# Mutating a minibinder against serine acetyltransferase

The target is bacterial serine acetyltransferase.

Target sequence: MTETAFTDRLAEAHARYPYRSDLRAWSNRFVASSLSLLFPHFAQDGVRIENRYDLLKVQLVEALRDLRETYPTVGLEIAESFLAALPNVYELLLEDAEAFYQNDPAAESLDEIILAYPGFYAVATHRIAHTLYELGVPLLPRLLGEHAHRQSGVDIHPGASIGRSFFLDHGTGVVIGETSTIGDRVKIYQGVTLGALHVHKRLAKVKRHPTIEDEVVIYAHATILGGDTRIGAGSVIGGNSWITESIPPHSVVSHRNTVRSTNDQTTYELHDFNI

Starting binder sequence: MNEGVKEFLKQKEKFLKENNVKEEDIQDLVDDTIEEYMKENGDDPDADFIDVFFALLKVFLRELKDGEEYSEAKKDFVSHMKRIYFDREDARNQ

Predicted structure:
């Protein structure tokens, strides 16, 4: 293929791309604009809140209008519905920040959490993205979620339903799949996966990720898989656990290691911490 | 008169009354923006244009109230409108 033939092919492909705006850059700015409206910790001095509110609406309309090139049934009234949902998102995030404060002994203030905690940033971005997801907005919720994933190492699919007072400790390497359902006052440590047993396109709309009931604690690097898997309320999942079946309420799951002596071939189990 | 223009004029009248603003204080924004919209999109403003226009007009007036120069506040207003509705091809050619 000649250089001219290749560049002509690229020009034709680029001309078919429907979106006028830089949606990647838009997604970064939309998270920043949303958080600056909700929290002074992200705000620039001198911009009145009412202007941040109206400009956020305009910013969302810009992207929704661009989506109509591919999704012509996208209603622009979604922008009003999104803004109407923000008071609830704000209240959820205040409760989340309080949960971070109460559960992290190193946290010295709510301001520290909101300013500095990557886990809080990931949760805040998720609640914004989930709001758009619930409104049926295509493409954009996933762009917002992946922005937070890149910034924090926390991969929460915008479809995941997360209850009140959610706590992520560290958060790095956490993966929460699209059909996950998480109750209230759940604590999740770094490297935890809420995943599917089978990953096929034909399952894309089916409940395939676990249900985590209220007050469950999931310690570092536990893996919980399957749409029928339910972790009963008040249970504690020990670190490094591999769980593909439901756990009753108020249970403790421990990961066990075996030791085999090469000297005399004896075998025994090590206990993990139960916390 | 088409439906979009009727709705725009209705909302303009409501906006001027609710914000205690004289029509002449915003008329150059209205004239400039509506003329450019009609060149790019036809002569029937849709609902999202109307909604965006008045959201940005609120921002414009608040900026003036906070002491921003008229020319700078107008520049901001026009910049937002252009990005969404007017200069799609010009933006791509930069």

All structures and effects on binding described here are a model's predictions, and none has been measured.

1. The first candidate carries the binder mutations p.Asn41Gln and p.Val52Asn, and is expected to be a much weaker binder than the starting sequence. Binder Val52, in helix 3, originally rests against target Val58 and Val61, while binder Asn41 only grazes target Arg65. The mutant cannot be placed reliably on the target. A polar amide probably suits the hydrophobic valine patch poorly, although neither mutation is tested alone. The start remains the parent sequence.

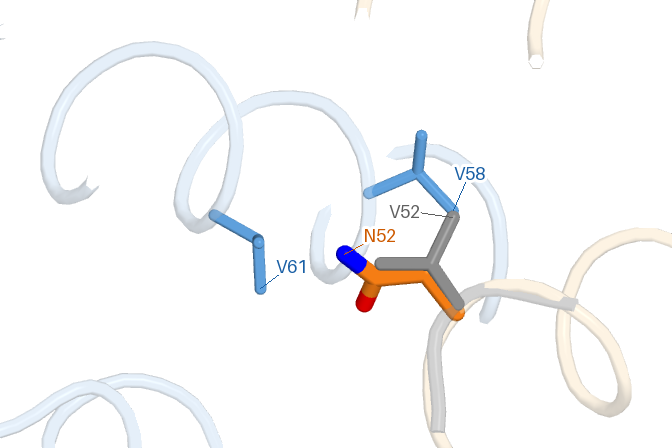
Binder p.Val52Asn overlaid on the earlier pose beside target Val58 and Val61, with the old side chain gray, the new one orange and target residues blue. Here and below, any dashes link polar atoms that lie close in one sampled model; the discussion ignores those that don't recur across predictions.

2. With p.Arg62Ala and p.Asp66Leu, computed binding goes down sharply. In the parent sequence, Arg62 of helix 3 lies against target Arg48, hydrogen bonds to target Asn51 and the Glu50 backbone, and forms a salt bridge with target Asp54. Binder Asp66 pairs with target Arg48. Neither new side chain can make these polar contacts, which may explain why no dependable pose emerges. Both mutations are discarded.

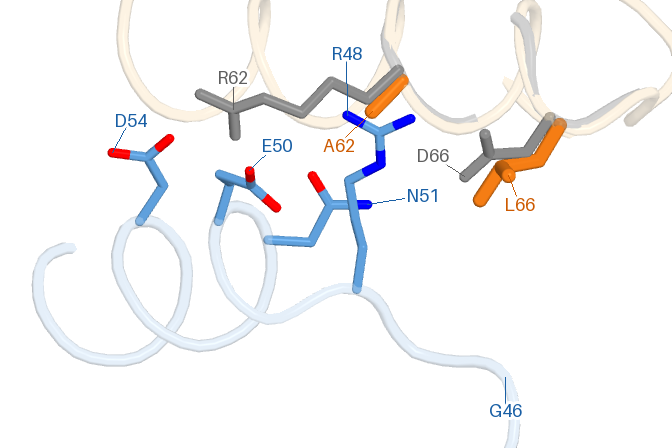
Binder p.Arg62Ala and p.Asp66Leu overlaid on the earlier pose, with target Arg48, Glu50, Asn51 and Asp54.

3. The pair p.Val52Glu and p.Leu56Lys is predicted to be severely damaging. Both original residues touch target Val58, and binder Val52 also reaches target Val61. The candidate has no convincing bound arrangement, plausibly because covering this nonpolar surface would strip water from the new charges. The parent sequence stays.

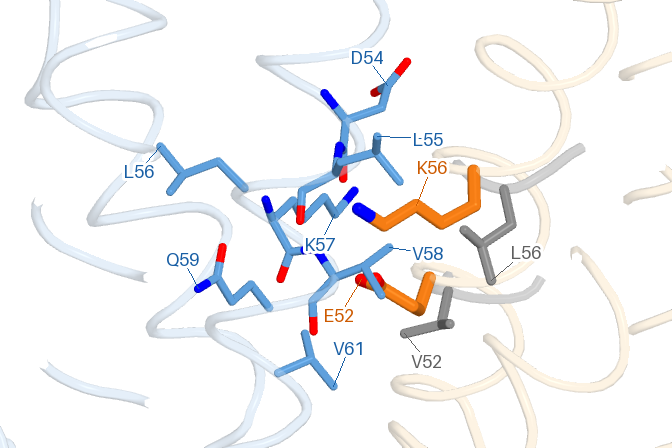
Binder p.Val52Glu and p.Leu56Lys overlaid on the earlier pose, with target Asp54, Lys57, Val58 and Val61.

4. Combining p.Val59Thr with p.Asp87Ser gives a candidate that scores far below the parent sequence and is dropped. Binder Thr59, in helix 3, meets target Asn51 and Leu55 just as valine does, while binder loop residue 87 loses a marginal contact with target Arg20. A hydroxyl beside leucine may be unfavorable, but the contacts do not explain so large a decline.

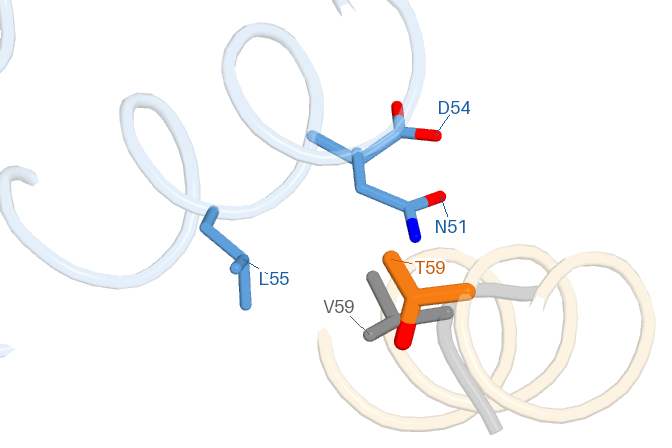
Binder p.Val59Thr with target Asn51, Asp54 and Leu55.

5. A candidate bearing p.Ile84Val and p.Glu89Gln outperforms the parent sequence in silico and replaces it. Binder Val84, in helix 4, stays against target Glu62 and adds a backbone hydrogen bond to target Arg65. Binder loop residue 89 has no lasting contact in either form. Elsewhere, binder Asp48 switches its salt bridge from target Arg65 to Arg68, and binder Ala55 now touches target Asp54. A small repositioning may be responsible, but neither mutation can be credited alone.

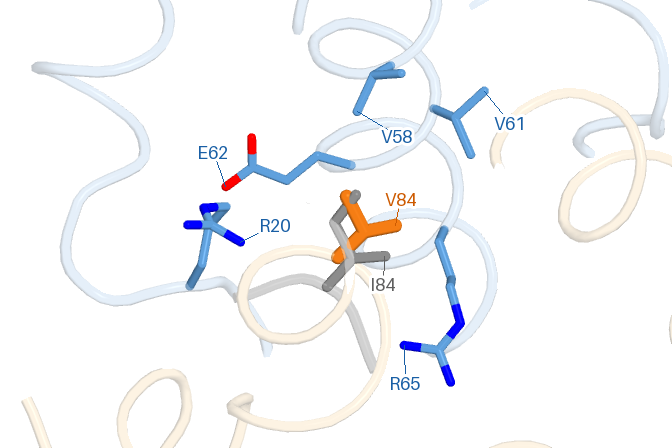
Binder p.Ile84Val with target Val58, Glu62 and Arg65.

6. The single mutation p.Tyr85Phe is predicted to be advantageous and is carried forward. This helix 4 ring lies against target Arg65 with or without its hydroxyl. Binder Asp46 and Asp48 gain salt bridges to that arginine while losing contact with target Leu76, and binder Asn41 loses its hydrogen bond to the arginine. Removing the hydroxyl may let the charged groups approach each other more favorably.

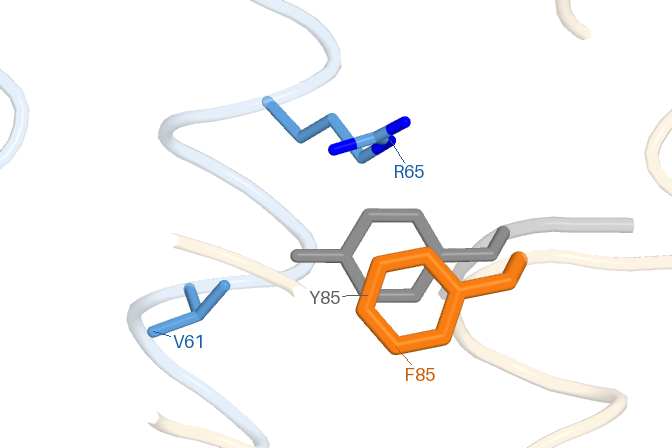
Binder p.Tyr85Phe with target Val61 and Arg65.

7. Introducing p.Leu56Tyr and p.Arg83Ala sends computed binding steeply down, and neither is kept. In the parent sequence, Leu56 touches target Val58, and Arg83 of helix 4 forms a salt bridge with target Glu62. The candidate's pose is uncertain, so crowding by tyrosine and loss of the charge pair both remain possible causes.

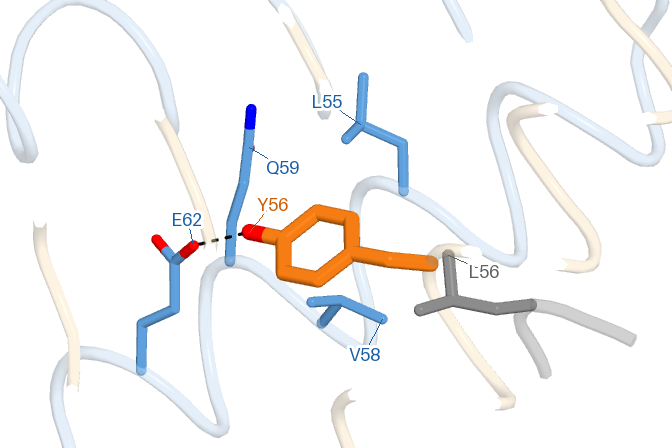
Binder p.Leu56Tyr with target Leu55, Val58, Gln59 and Glu62.

8. The candidate with p.Asp51Val and p.Ala55Thr, both in helix 3, scores above the parent sequence and takes its place. Binder residue 51 exchanges contact with target Lys57 for a hydrophobic contact with target Leu76. Binder Thr55 keeps alanine's contact with target Asp54 and also reaches target Val58, while binder Lys58 gains a salt bridge to that aspartate. Fuller coverage of nonpolar surface is a likely reason, though the mutations' shares are unknown.

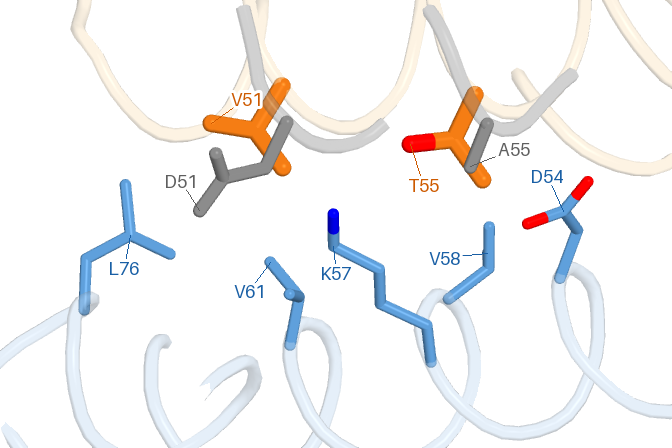
Binder p.Asp51Val and p.Ala55Thr with target Asp54, Lys57, Val58 and Leu76.

9. With p.Thr55Ser and p.Phe85Tyr, the binder underperforms in silico, so the parent sequence stands. Lacking threonine's methyl group, binder Ser55 only skims target Asp54, Lys57 and Val58, and the salt bridge from binder Lys58 disappears. Binder Tyr85 still touches target Arg65, but binder Asp46 and Asp48 lose their bridges to it. This mirrors candidate 6 and suggests that the tyrosine hydroxyl disturbs those pairings.

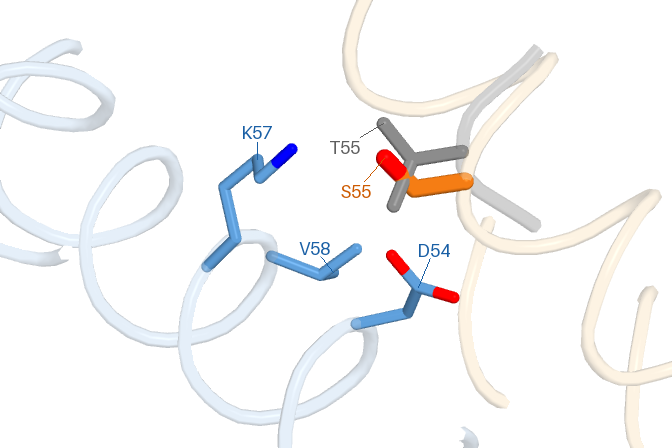
Binder p.Thr55Ser with target Asp54, Lys57 and Val58.

10. The mutations p.Arg62His and p.Asp87Gln are expected to give a weaker binder and are set aside. Binder His62 still touches target Arg48 and hydrogen bonds to target Asn51, but appears too short to engage target Glu50 and Asp54. Binder residue 87 also loses a backbone hydrogen bond to target Arg20, so either change could contribute.

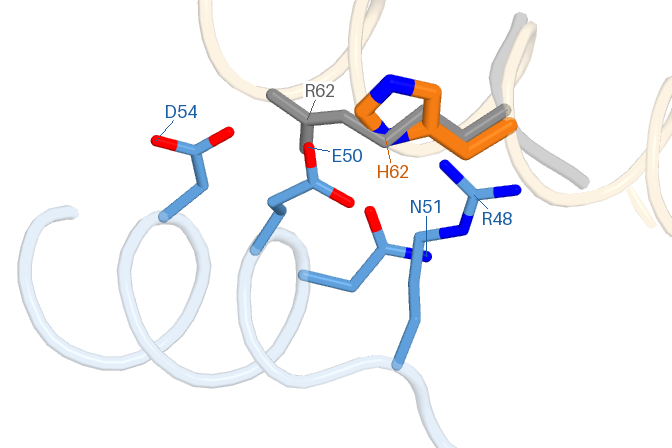
Binder p.Arg62His with target Arg48, Glu50, Asn51 and Asp54.

11. On its own, p.Arg62Glu is predicted to be highly damaging and is rejected. The glutamate forms a salt bridge with target Arg48, relieving a clash of like charges, but forfeits the contacts with target Glu50, Asn51 and Asp54. Arginine's network seems to be worth much more than the new pairing.

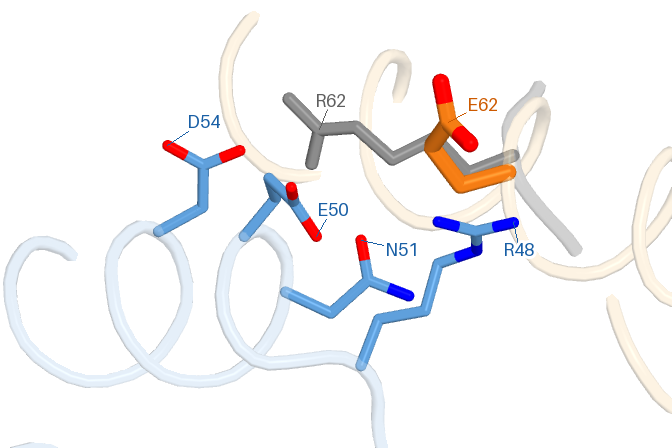
Binder p.Arg62Glu with target Arg48, Glu50, Asn51 and Asp54.

12. After p.Val84Ile and p.Arg92Glu, computed binding is about level, and the parent sequence is retained. Either side chain at binder position 84 touches target Glu62, although binder Arg83 now loses its packing there. Binder loop residue 92 has no stable partner before or after. The result cautions against crediting valine alone for the gain in candidate 5.

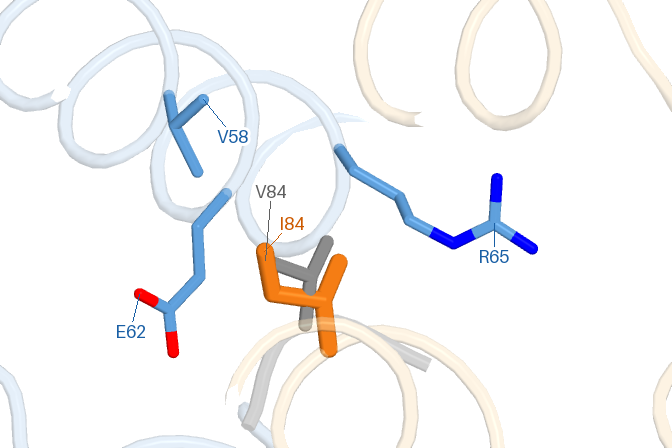
Binder p.Val84Ile with target Val58, Glu62 and Arg65.

13. Together, p.Asp66Tyr and p.Arg92Lys are predicted to be tolerated, without a gain, and are not adopted. Binder Tyr66 lies against target Arg48 in place of aspartate's salt bridge, and binder Arg62 loses contact with that residue. Binder Lys92 finds no regular partner. Ring packing may compensate for the missing charge pair.

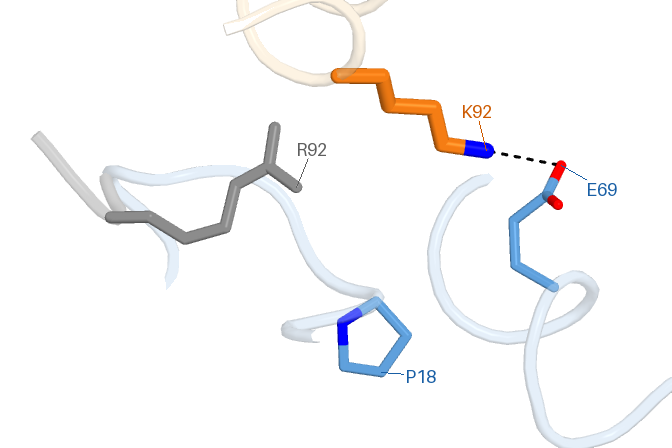
Binder p.Arg92Lys with target Pro18 and Glu69, the old binder overlaid on the new pose.

14. A candidate with p.Arg92Trp and p.Asn93Met scores about the same as the parent sequence, which is kept. Binder Trp92 newly reaches target His14 and Ala15, while binder residue 93 still makes no persistent contact. This peripheral packing apparently adds little.

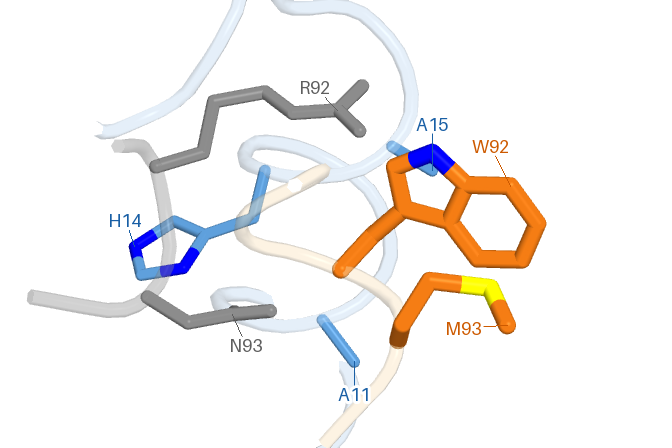
Binder p.Arg92Trp and p.Asn93Met with target Ala11, His14 and Ala15, the old binder overlaid on the new pose.

The best design overall is candidate 8, which carries p.Asp51Val, p.Ala55Thr, p.Ile84Val, p.Tyr85Phe and p.Glu89Gln. It scores far above the start, and its interface is predicted with confidence.

Final binder sequence: MNEGVKEFLKQKEKFLKENNVKEEDIQDLVDDTIEEYMKENGDDPDADFIVVFFTLLKVFLRELKDGEEYSEAKKDFVSHMKRVFFDRQDARNQ

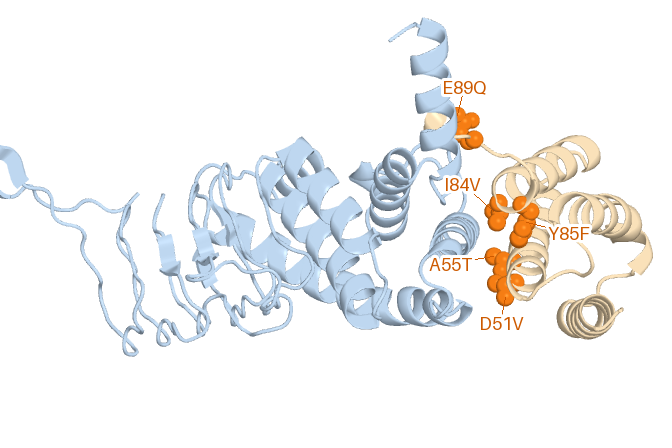
The final complex, with the target pale blue, the binder pale orange and side chains that differ from the start as orange spheres.

Against this target, the predictions favor a largely nonpolar face on binder helix 3, where Val51, Val52, Thr55, Leu56 and Val59 cover target Leu55, Val58, Val61 and Leu76. Complementary charges flank this face. Binder Arg62 and Lys58 pair with target Asp54, and binder Asp46 and Asp48 engage the patch formed by target Arg65 and Arg68. On binder helix 4, the predictions favor phenylalanine over tyrosine at 85, with Arg83 and either valine or isoleucine at 84 against target Glu62. Binder positions 66, 92 and 93 appear more permissive.

The clearest change to avoid is charge reversal at binder position 62. Paired mutations also argue, less directly, against shortening that arginine, polar residues at 52 and 59, lysine or tyrosine at 56, serine at 55 and alanine at 83.